Side-chain swaps in an antibody Fv against an ABM domain-containing protein

The target, an ABM domain-containing protein: MSEPTILHATFTAQPGAGDRVAALVRDFAEVVRAEEGNIVFDATRLVDDPDRFFVYEVYCDEAAFQAHIAAPAGVPFNAALQELIVEPSSQLTFLRRL

The starting antibody Fv: VH: EVQLVESGGGLVQPGGSLRLSCAASGFDFEDSTMNWVRQAPGKGLEWVSWISGKGSRIYYADSVKGRFTISRDNAKNSLSLQMNSLRDEDTAVYYCARSLIFGGPGENYVWGQGTTVTVSS VL: DIQMTQSPSSVSASVGDRVTITCRASQGISIQLAWYQQKPGKAPKFLIYAASVLASGVPSRFSGSGSGTDFTLTISSLQPEDFATYYCLQLNSNPLTFGGGTKVEIK

Predicted starting complex, target first:
């Protein structure tokens, strides 16, 4: 039985870029949800700091996650994201289901 | 074919200046974060600076901050490193590198062959 | 700044040997780690990103693992072309930082 790959991605918009980041991630979420191996891609922003983003992601297995990371659609998304956020890239944290 | 070609290295005295260039071809340059990485003789790799595709994000290693300036000209597919107030410890081979953190084909992680900077009295 | 400690600094091995190289980050970097190979007189070549994802064209004898602070590059059966110096690079935080390198030599 394959174990799902579960993670969250976080990143922080530059001052004034919050809505642009939101739009970029919203559009990318539609692309990611169309991937065969993606189960969840739920993009959110913090209520108390709407420049901070939190994306919950579930892939059916490690191979599905690696396919997501290697997907060509990520290139223009990450290039655009890097212009708008504080971090070098989205910050990934892997999770274990309880 | 993705190619990166560095130029502008040479011999310079301490306190002097040099400008390095990197000519890029075979990819959409303005969609790529670009890096300078250096390697002192017989030593490991040291990241120097990166610049985002459109140039809005720029970062430097502490060892070069205030002395080096990274820039890009997307109309000419050119990356530059202006190096001022050079020191003996800046002696190295300087590489330009295309680097993406996640996603994409392997050609997104290409390095040039390097250009040598020697800072010596 | 995040320090990357690579070990061993060198290893002598024979063709066919299993070689394991480690990197330790001074702070959590999740999976934001890449591995590079460098042969003498050459620019580094990209091997692995996201700690474990092989770049296109990299032989399957290479593998990466780890998350958080402890990372491993493994060569399952060393080939003649694998004698080189290997570097890890953390991409989690600026400034980006390399490990000190591990030289894999012919025994």
């Amino acid at each position: 039985m394959s174990e799902p790959t579960i993670l969250h991605a976080t990143f922080t918009a530059q001052p004034g870029a919050g809505d642009r980041v939101a739009a970029l991630v919203r559009d990318f979420a539609e692309v990611v949800r169309a991937e065969e191996g993606n189960i969840v891609f739920d993009a959110t922003r913090l209520v108390d700091d709407p420049d901070r983003f939190f994306v919950y992601e579930v892939y059916c297995d490690e191979a599905a996650f690696q396919a997501h990371i290697a997907a060509p659609a990520g290139v223009p998304f990450n290039a655009a994201l890097q212009e708008l956020i504080v971090e070098p890239s989205s910050q990934l944290t892997f999770l274990r289901r309880l | 074919e993705v190619q990166l070609v560095e130029s502008g290295g040479g011999l310079v005295q301490p306190g002097g200046s040099l400008r390095l260039s990197c000519a890029a071809s075979g990819f959409d340059f303005e969609d790529s974060t670009m890096n300078w990485v250096r390697q002192a003789p017989g030593k490991g790799l040291e990241w120097v600076s990166w610049i985002s595709g459109k140039g809005s994000r720029i970062y430097y290693a502490d060892s070069v901050k205030g002395r080096f300036t990274i820039s890009r000209d997307n109309a000419k597919n050119s990356l530059s490193l202006q190096m001022n107030s050079l020191r003996d410890e800046d002696t190295a081979v300087y590489y330009c590198a295309r680097s993406l953190i996640f996603g994409g084909p392997g050609e997104n992680y290409v390095w040039g062959q390097g250009t040598t900077v020697t800072v010596s009295s | 700044d995040i320090q990357m400690t690579q070990s061993p600094s060198s290893v002598s091995a024979s063709v066919g040997d299993r070689v394991t190289i480690t990197c330790r980050a001074s702070q959590g970097i999740s999976i934001q780690l890449a591995w590079y190979q460098q042969k003498p007189g050459k620019a580094p070549k990209f091997l692995i990103y996201a700690a474990s994802v092989l770049a296109s064209g990299v032989p399957s004898r290479f593998s990466g693992s780890g998350s958080g602070t402890d990372f491993t590059l493994t060569i399952s059966s060393l080939q003649p072309e694998d004698f080189a110096t290997y570097y890890c690079l953390q991409l989690n935080s600026n400034p980006l930082t390399f490990g000190g390198g591990t030289k894999v030599e012919i025994k």

The site centres on a target loop running from Ile85 to Ser90, with helical residues such as Ile69, Gln82 and Glu83 before it and a strand carrying Gln91 to Phe94 after it. At the start, the antibody's CDR-H2 hydrogen-bonds to target Glu83, CDR-H3 rests against target Ile69, Pro88, Ser89 and Leu92, and CDR-L1 meets the strand.

Antibody residues are marked heavy or light and numbered sequentially along each chain. Each candidate is made from, and compared with, the best design so far, called the template. All structures and binding effects here are predicted by computation, and none is measured in a laboratory.

1. Would light N94W, in CDR-L3, disrupt binding to the target? Result: No, it is predicted to enhance binding. Light Asn94 only grazes target Pro88, whereas the tryptophan packs against it and hydrogen-bonds to the backbone of target Val86. An indole offers both a flat face for a proline ring and an NH for a carbonyl, which probably explains the gain, even though heavy Thr33 loses its hydrogen bond to target Gln82. This candidate becomes the template.

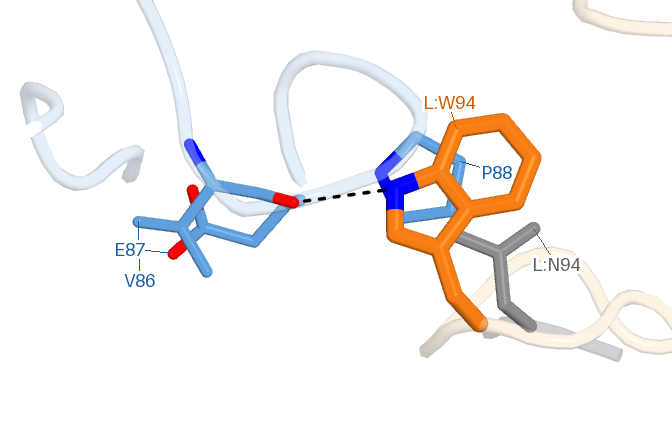
Light N94W beside target Val86, Glu87 and Pro88, with the old side chain in gray, the new one in orange and target residues in blue. Throughout, dashed lines are the polar contacts of just the one model drawn; the text goes by what most predictions agree on, which may be fewer bonds.

2. Is binding gained or reduced with light L96V, also in CDR-L3? Result: Neither; predicted binding is about the same. Leucine and the shorter valine both lie against target Pro88, so either aliphatic group seems adequate. Hydrogen bonds from heavy Arg57 to target Gln14 and from light Trp94 to the target Val86 backbone drop out at no evident cost. The template keeps its leucine.

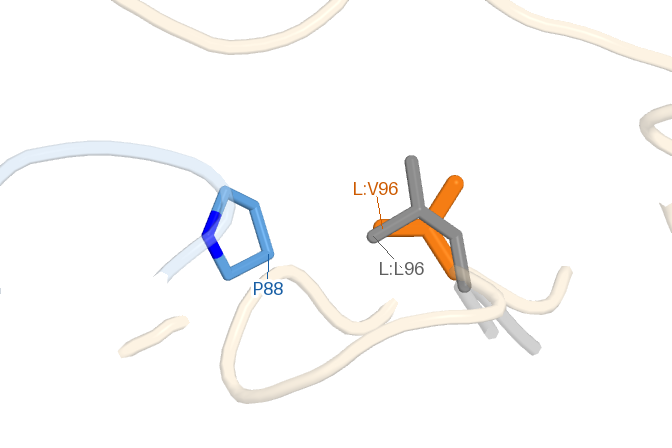
Light L96V beside target Pro88.

3. Is binding diminished in the variant with heavy D31A and heavy I101L? Result: No, it is computed to be undiminished, though no better. In CDR-H1, heavy Asp31 only brushes target Val75 and Ala79, and alanine still brushes the latter. In CDR-H3, the leucine keeps the isoleucine's contact with target Pro88 and trades target Ser89 for Gln82, much as one might expect of an isomer. Light Ile31 also reaches target Phe65, and light Gln32 bonds to target Ser89, without net benefit. Neither swap is kept.

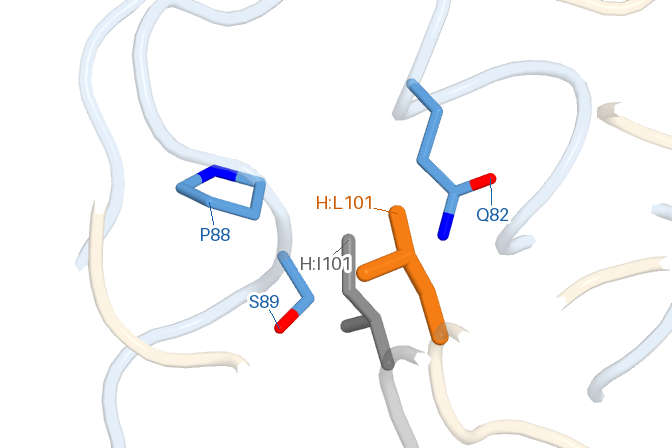
Heavy I101L with target Gln82, Pro88 and Ser89.

4. Would heavy Y59T, in CDR-H2, disrupt binding? Result: No, modelled binding looks undisturbed. The tyrosine skims target Gln14 and Val86, while threonine makes no lasting contact, and heavy Arg57 loses its hydrogen bond to target Gln14. The ring apparently contributes little from this position. The template is unchanged.

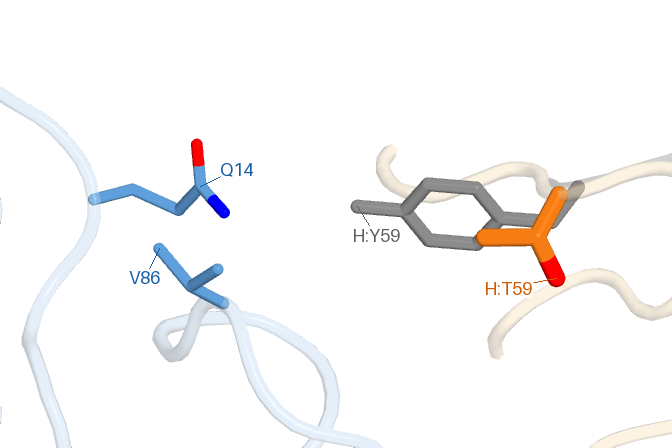
Heavy Y59T with target Gln14 and Val86.

5. Is binding gained or reduced with heavy P105W plus light W94L? Result: Reduced, by prediction. Heavy Pro105 in CDR-H3 lies at the fringe of target Ala70 and Val75, and the tryptophan replacing it finds no stable partner. Leucine at light 94 gives up both the target Val86 hydrogen bond and the Pro88 packing. Elsewhere, heavy Ile101 leaves target Pro88, and heavy Arg57 moves from target Gln14 to the backbone of Gln82, Val86 and Glu87. Losing the light-chain indole is a plausible cause, but the two swaps cannot be separated here, and both are dropped.

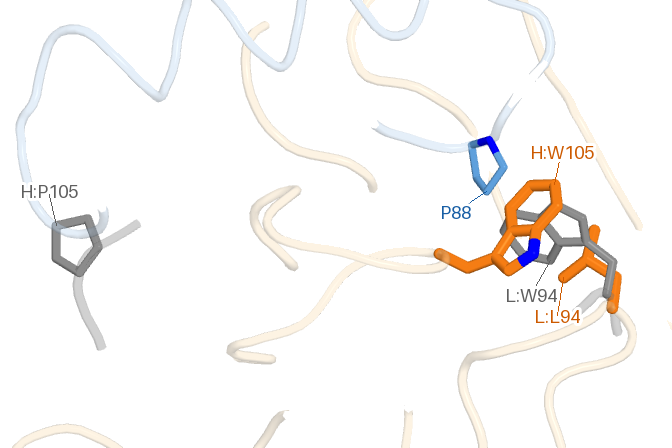
Heavy P105W and light W94L with target Pro88, the old binder laid onto the new pose.

6. Is binding diminished in the light L91V variant? Result: No; it is predicted to be enhanced. This CDR-L3 residue hardly meets the target in either form, with leucine near target Pro88 and Gln91 and valine near Pro88 and Ser89. The new contacts appear in CDR-L1, where light Ser30 packs against target Leu92, light Ile31 reaches target Phe65, and light Gln32 hydrogen-bonds to target Ser89. The smaller side chain may let that neighbouring loop settle closer, although similar contacts bring no gain in candidate 3. This candidate becomes the template.

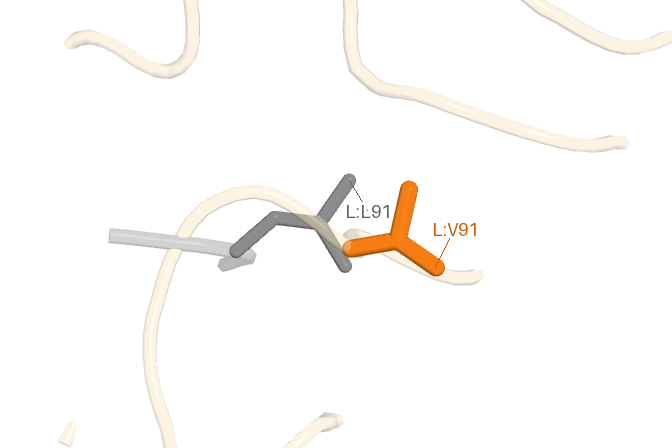
Light L91V, with no target residue close enough to be drawn.

7. Would light W94S disrupt binding? Result: Yes, predicted binding is severely disrupted. In this template the tryptophan covers target Glu87 and Pro88 and bonds to the Val86 backbone, while serine scarcely reaches Pro88. Light Val53 also parts from target Ile69. Heavy Thr33 regains its bond to target Gln82 and heavy Trp50 packs against target Pro88, but these evidently cannot replace the broad ring. The tryptophan stays.

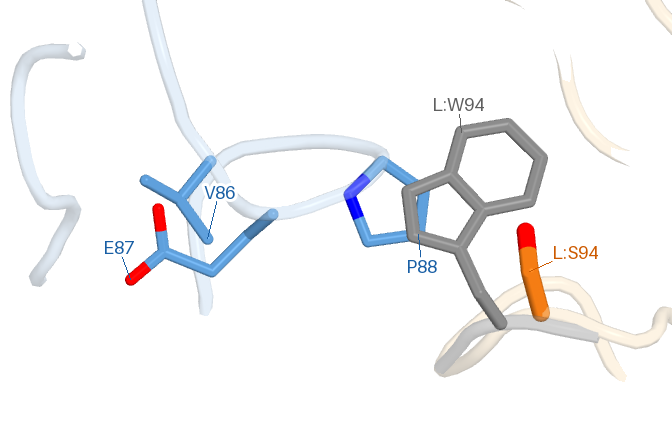
Light W94S with target Val86, Glu87 and Pro88.

8. Is binding gained or reduced with heavy T33S plus light N92R? Result: Gained, in the model. In CDR-L3, light Asn92 uses only its backbone to bond to target Gln91. Arginine keeps that bond, lays its long side chain against Gln91 and hydrogen-bonds to the backbone of target Leu92, as light Gln32 now does too. In CDR-H1, serine loosens the threonine's packing against target Gln82. The contacts point to a better hold on the target strand, though neither swap is tested alone. Both enter the template.

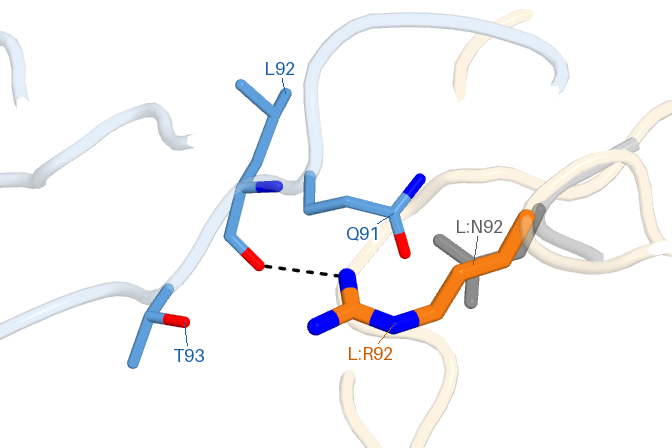
Light N92R with target Gln91, Leu92 and Thr93.

9. Is binding diminished in the variant with heavy S33I and heavy G53A? Result: Yes, it is predicted to be diminished. Isoleucine presses against target Gln82, which serine only grazes, and alanine preserves the glycine's backbone bond to target Glu83. The light Val91 backbone gains a bond to target Ser89, but heavy Ser56 loses its bond to the target Glu83 backbone and light Trp94 slips off target Glu87. Added bulk may unsettle the fit around the end of the target helix, and either swap could be responsible. Neither is kept.

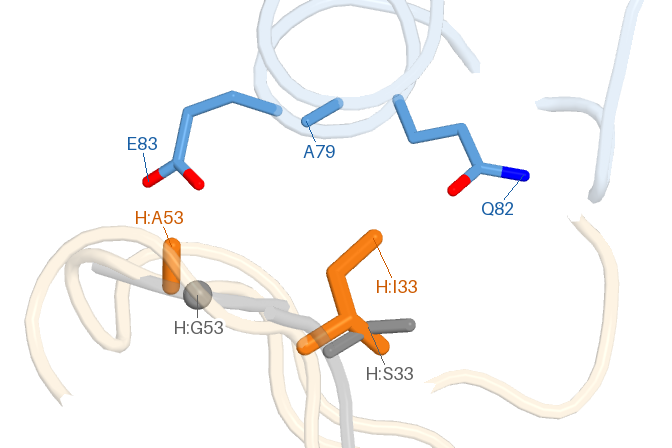
Heavy S33I and heavy G53A with target Ala79, Gln82 and Glu83.

10. Would light Y49I with light S93F disrupt binding? Result: No, computed binding holds about level. The framework residue light Tyr49 skims target Ile69 and Ala70, and isoleucine makes firmer contact with Ile69. At light 93, phenylalanine remains as marginal to target Pro88 and Gln91 as serine. The heavy chain adds contacts from Ser56 to target Glu83, Phe102 to target Leu92 and Gly104 to target Ile69, so the contacts do not explain the lack of gain. The template stands.

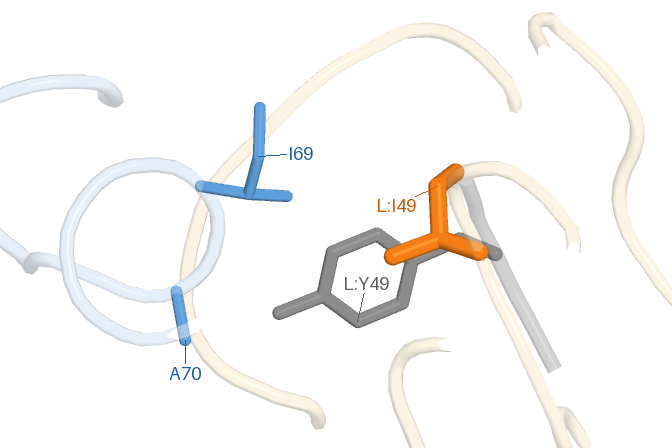
Light Y49I with target Ile69 and Ala70.

11. Is binding gained or reduced with light I31L plus light R92I? Result: Greatly reduced, by prediction. Light Ile31 in CDR-L1 sits among target Phe65, Leu92 and Phe94; leucine keeps only Phe94 of these and shifts toward target Thr93. Isoleucine at light 92 loses the arginine's hydrogen bonds and packing along the strand, and merely brushes target Glu87, Pro88 and Gln91. Heavy Pro105 gains contact with target Val75, but heavy Ser56 releases the target Glu83 backbone and light Trp94 leaves target Glu87. Both swaps loosen contact with the strand, so both may contribute. They are discarded.

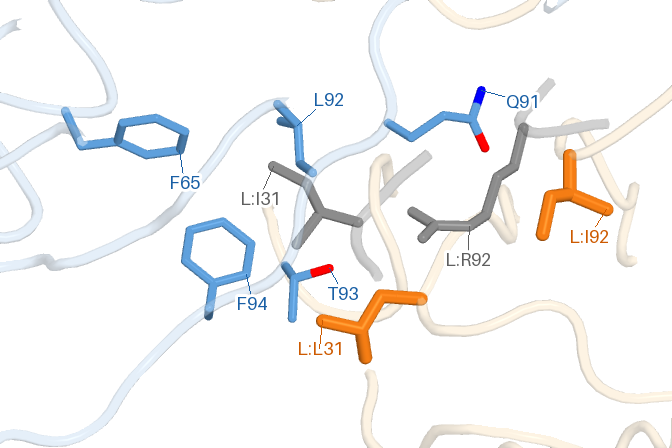
Light R92I and light I31L with target Phe65, Gln91, Leu92, Thr93 and Phe94.

12. Is binding diminished in the light W94K variant? Result: Yes, modelled binding is sharply diminished. Lysine still lies against target Pro88 but lacks the tryptophan's Val86 bond and Glu87 packing. Light Leu96 also loses target Pro88, while the heavy Ser56 backbone gains a bond to target Glu83. No salt bridge to target Glu87 appears, which suggests that ring shape matters more here than complementary charge. The template retains tryptophan.

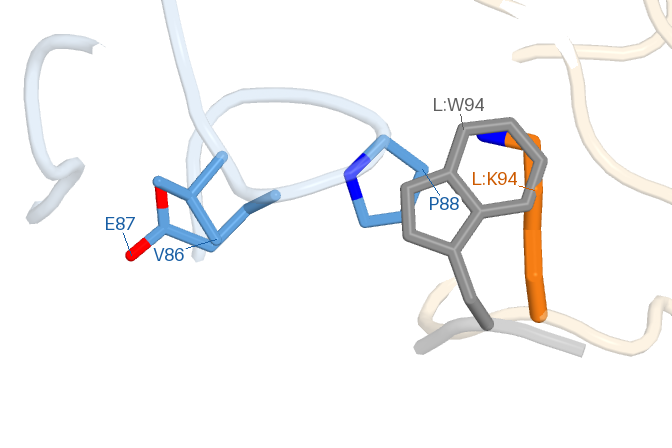
Light W94K with target Val86, Glu87 and Pro88.

13. Would heavy K54N with heavy G103Y disrupt binding? Result: No, it looks undisturbed in the prediction. In CDR-H2, asparagine keeps the lysine's backbone bond and packing with target Glu83 and adds a side-chain hydrogen bond to it. In CDR-H3, heavy Gly103 only skirts target Val75, whereas tyrosine rests against target Asn78 and Ser89. Heavy Ser56 loses its bond to the target Glu83 backbone, which may offset these additions. Neither swap is carried forward.

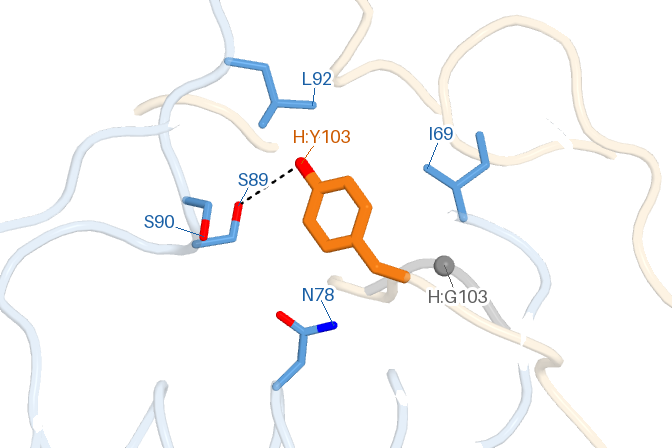
Heavy G103Y with target Ile69, Asn78, Ser89, Ser90 and Leu92.

14. Is binding gained or reduced with heavy Y59G? Result: Neither; it is predicted to be essentially unchanged. In the current template the tyrosine hydrogen-bonds to the backbone of target Val86, and glycine removes that contact with no replacement. As with threonine earlier, the side chain seems dispensable, perhaps because water can satisfy the same backbone group. The template stays as it is.

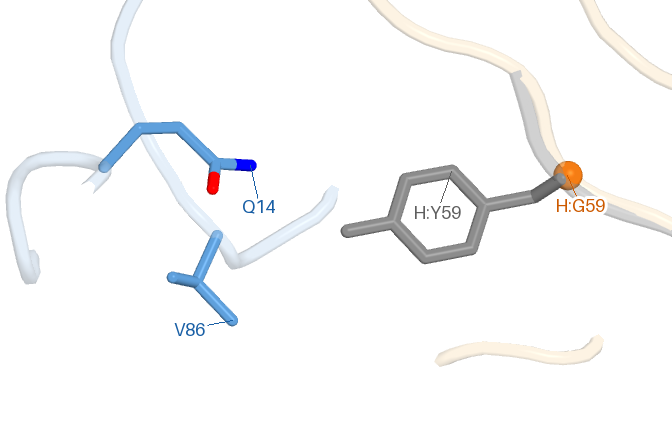
Heavy Y59G with target Gln14 and Val86.

15. Is binding diminished in the variant with heavy R57K and heavy I101G? Result: Yes, computed binding is diminished. Lysine keeps the arginine's contact with target Gln14 and its bond to the Ile85 backbone, and exchanges packing against target Glu83 for bonds to the Gln82 and Glu87 backbone. Glycine removes the isoleucine's contact with target Pro88, although heavy Phe102 moves onto that proline. Lost nonpolar packing and a more flexible CDR-H3 are plausible causes, but the lysine may share the responsibility. Both swaps are dropped.

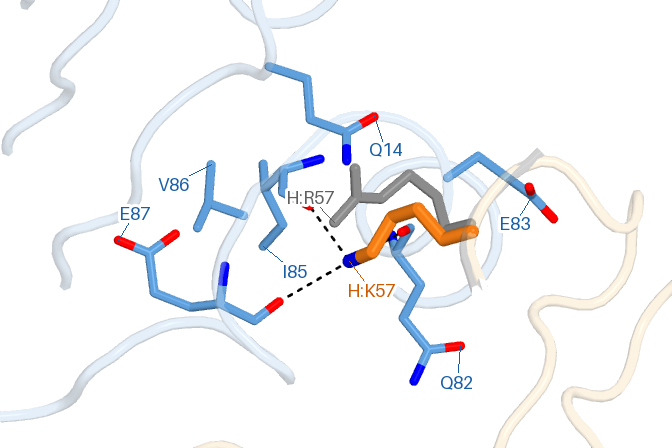
Heavy R57K with target Gln14, Gln82, Glu83, Ile85, Val86 and Glu87.

The best design overall is candidate 8, which carries heavy T33S and light L91V, N92R and N94W. It is predicted to bind far better than the start, and its interface is modelled with confidence.

Its sequence: VH: EVQLVESGGGLVQPGGSLRLSCAASGFDFEDSSMNWVRQAPGKGLEWVSWISGKGSRIYYADSVKGRFTISRDNAKNSLSLQMNSLRDEDTAVYYCARSLIFGGPGENYVWGQGTTVTVSS VL: DIQMTQSPSSVSASVGDRVTITCRASQGISIQLAWYQQKPGKAPKFLIYAASVLASGVPSRFSGSGSGTDFTLTISSLQPEDFATYYCLQVRSWPLTFGGGTKVEIK

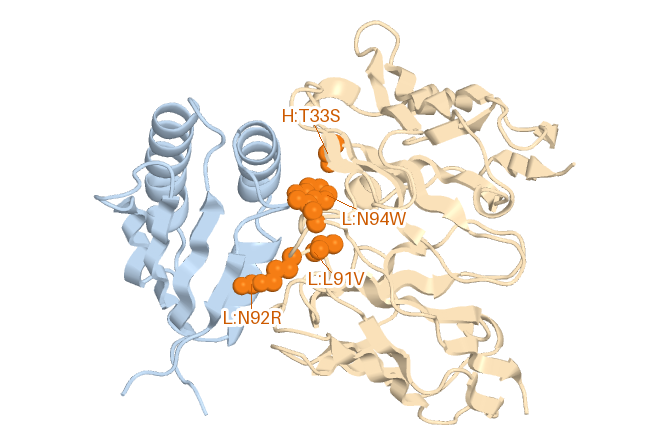
The whole final complex, with the target in pale blue, the binder in pale orange and the side chains that differ from the start as orange spheres.

What, then, does this target want from a binder? Most clearly, the predictions favor tryptophan at light 94, covering target Glu87 and Pro88 and bonding to the Val86 backbone. They prefer the compact valine to leucine at light 91. Along the target strand they favor a long hydrogen-bond donor, arginine, at light 92 and the branched, nonpolar isoleucine at light 31, though that evidence comes from paired swaps. On the heavy side, Ser52, Gly53, Lys54 and Ser56 hold target Glu83 through hydrogen bonds, and isoleucine or leucine at heavy 101 supplies an aliphatic surface for target Pro88.

Heavy 59 and light 96 tolerate the smaller residues tried, and added contacts at light 49 or heavy 103 come with no predicted gain. The predictions argue most strongly against serine or lysine at light 94 and against combining light I31L with R92I. They also disfavor pairing heavy P105W with light W94L, enlarging heavy 33 and 53 together, and stripping the side chain from heavy 101 alongside heavy R57K.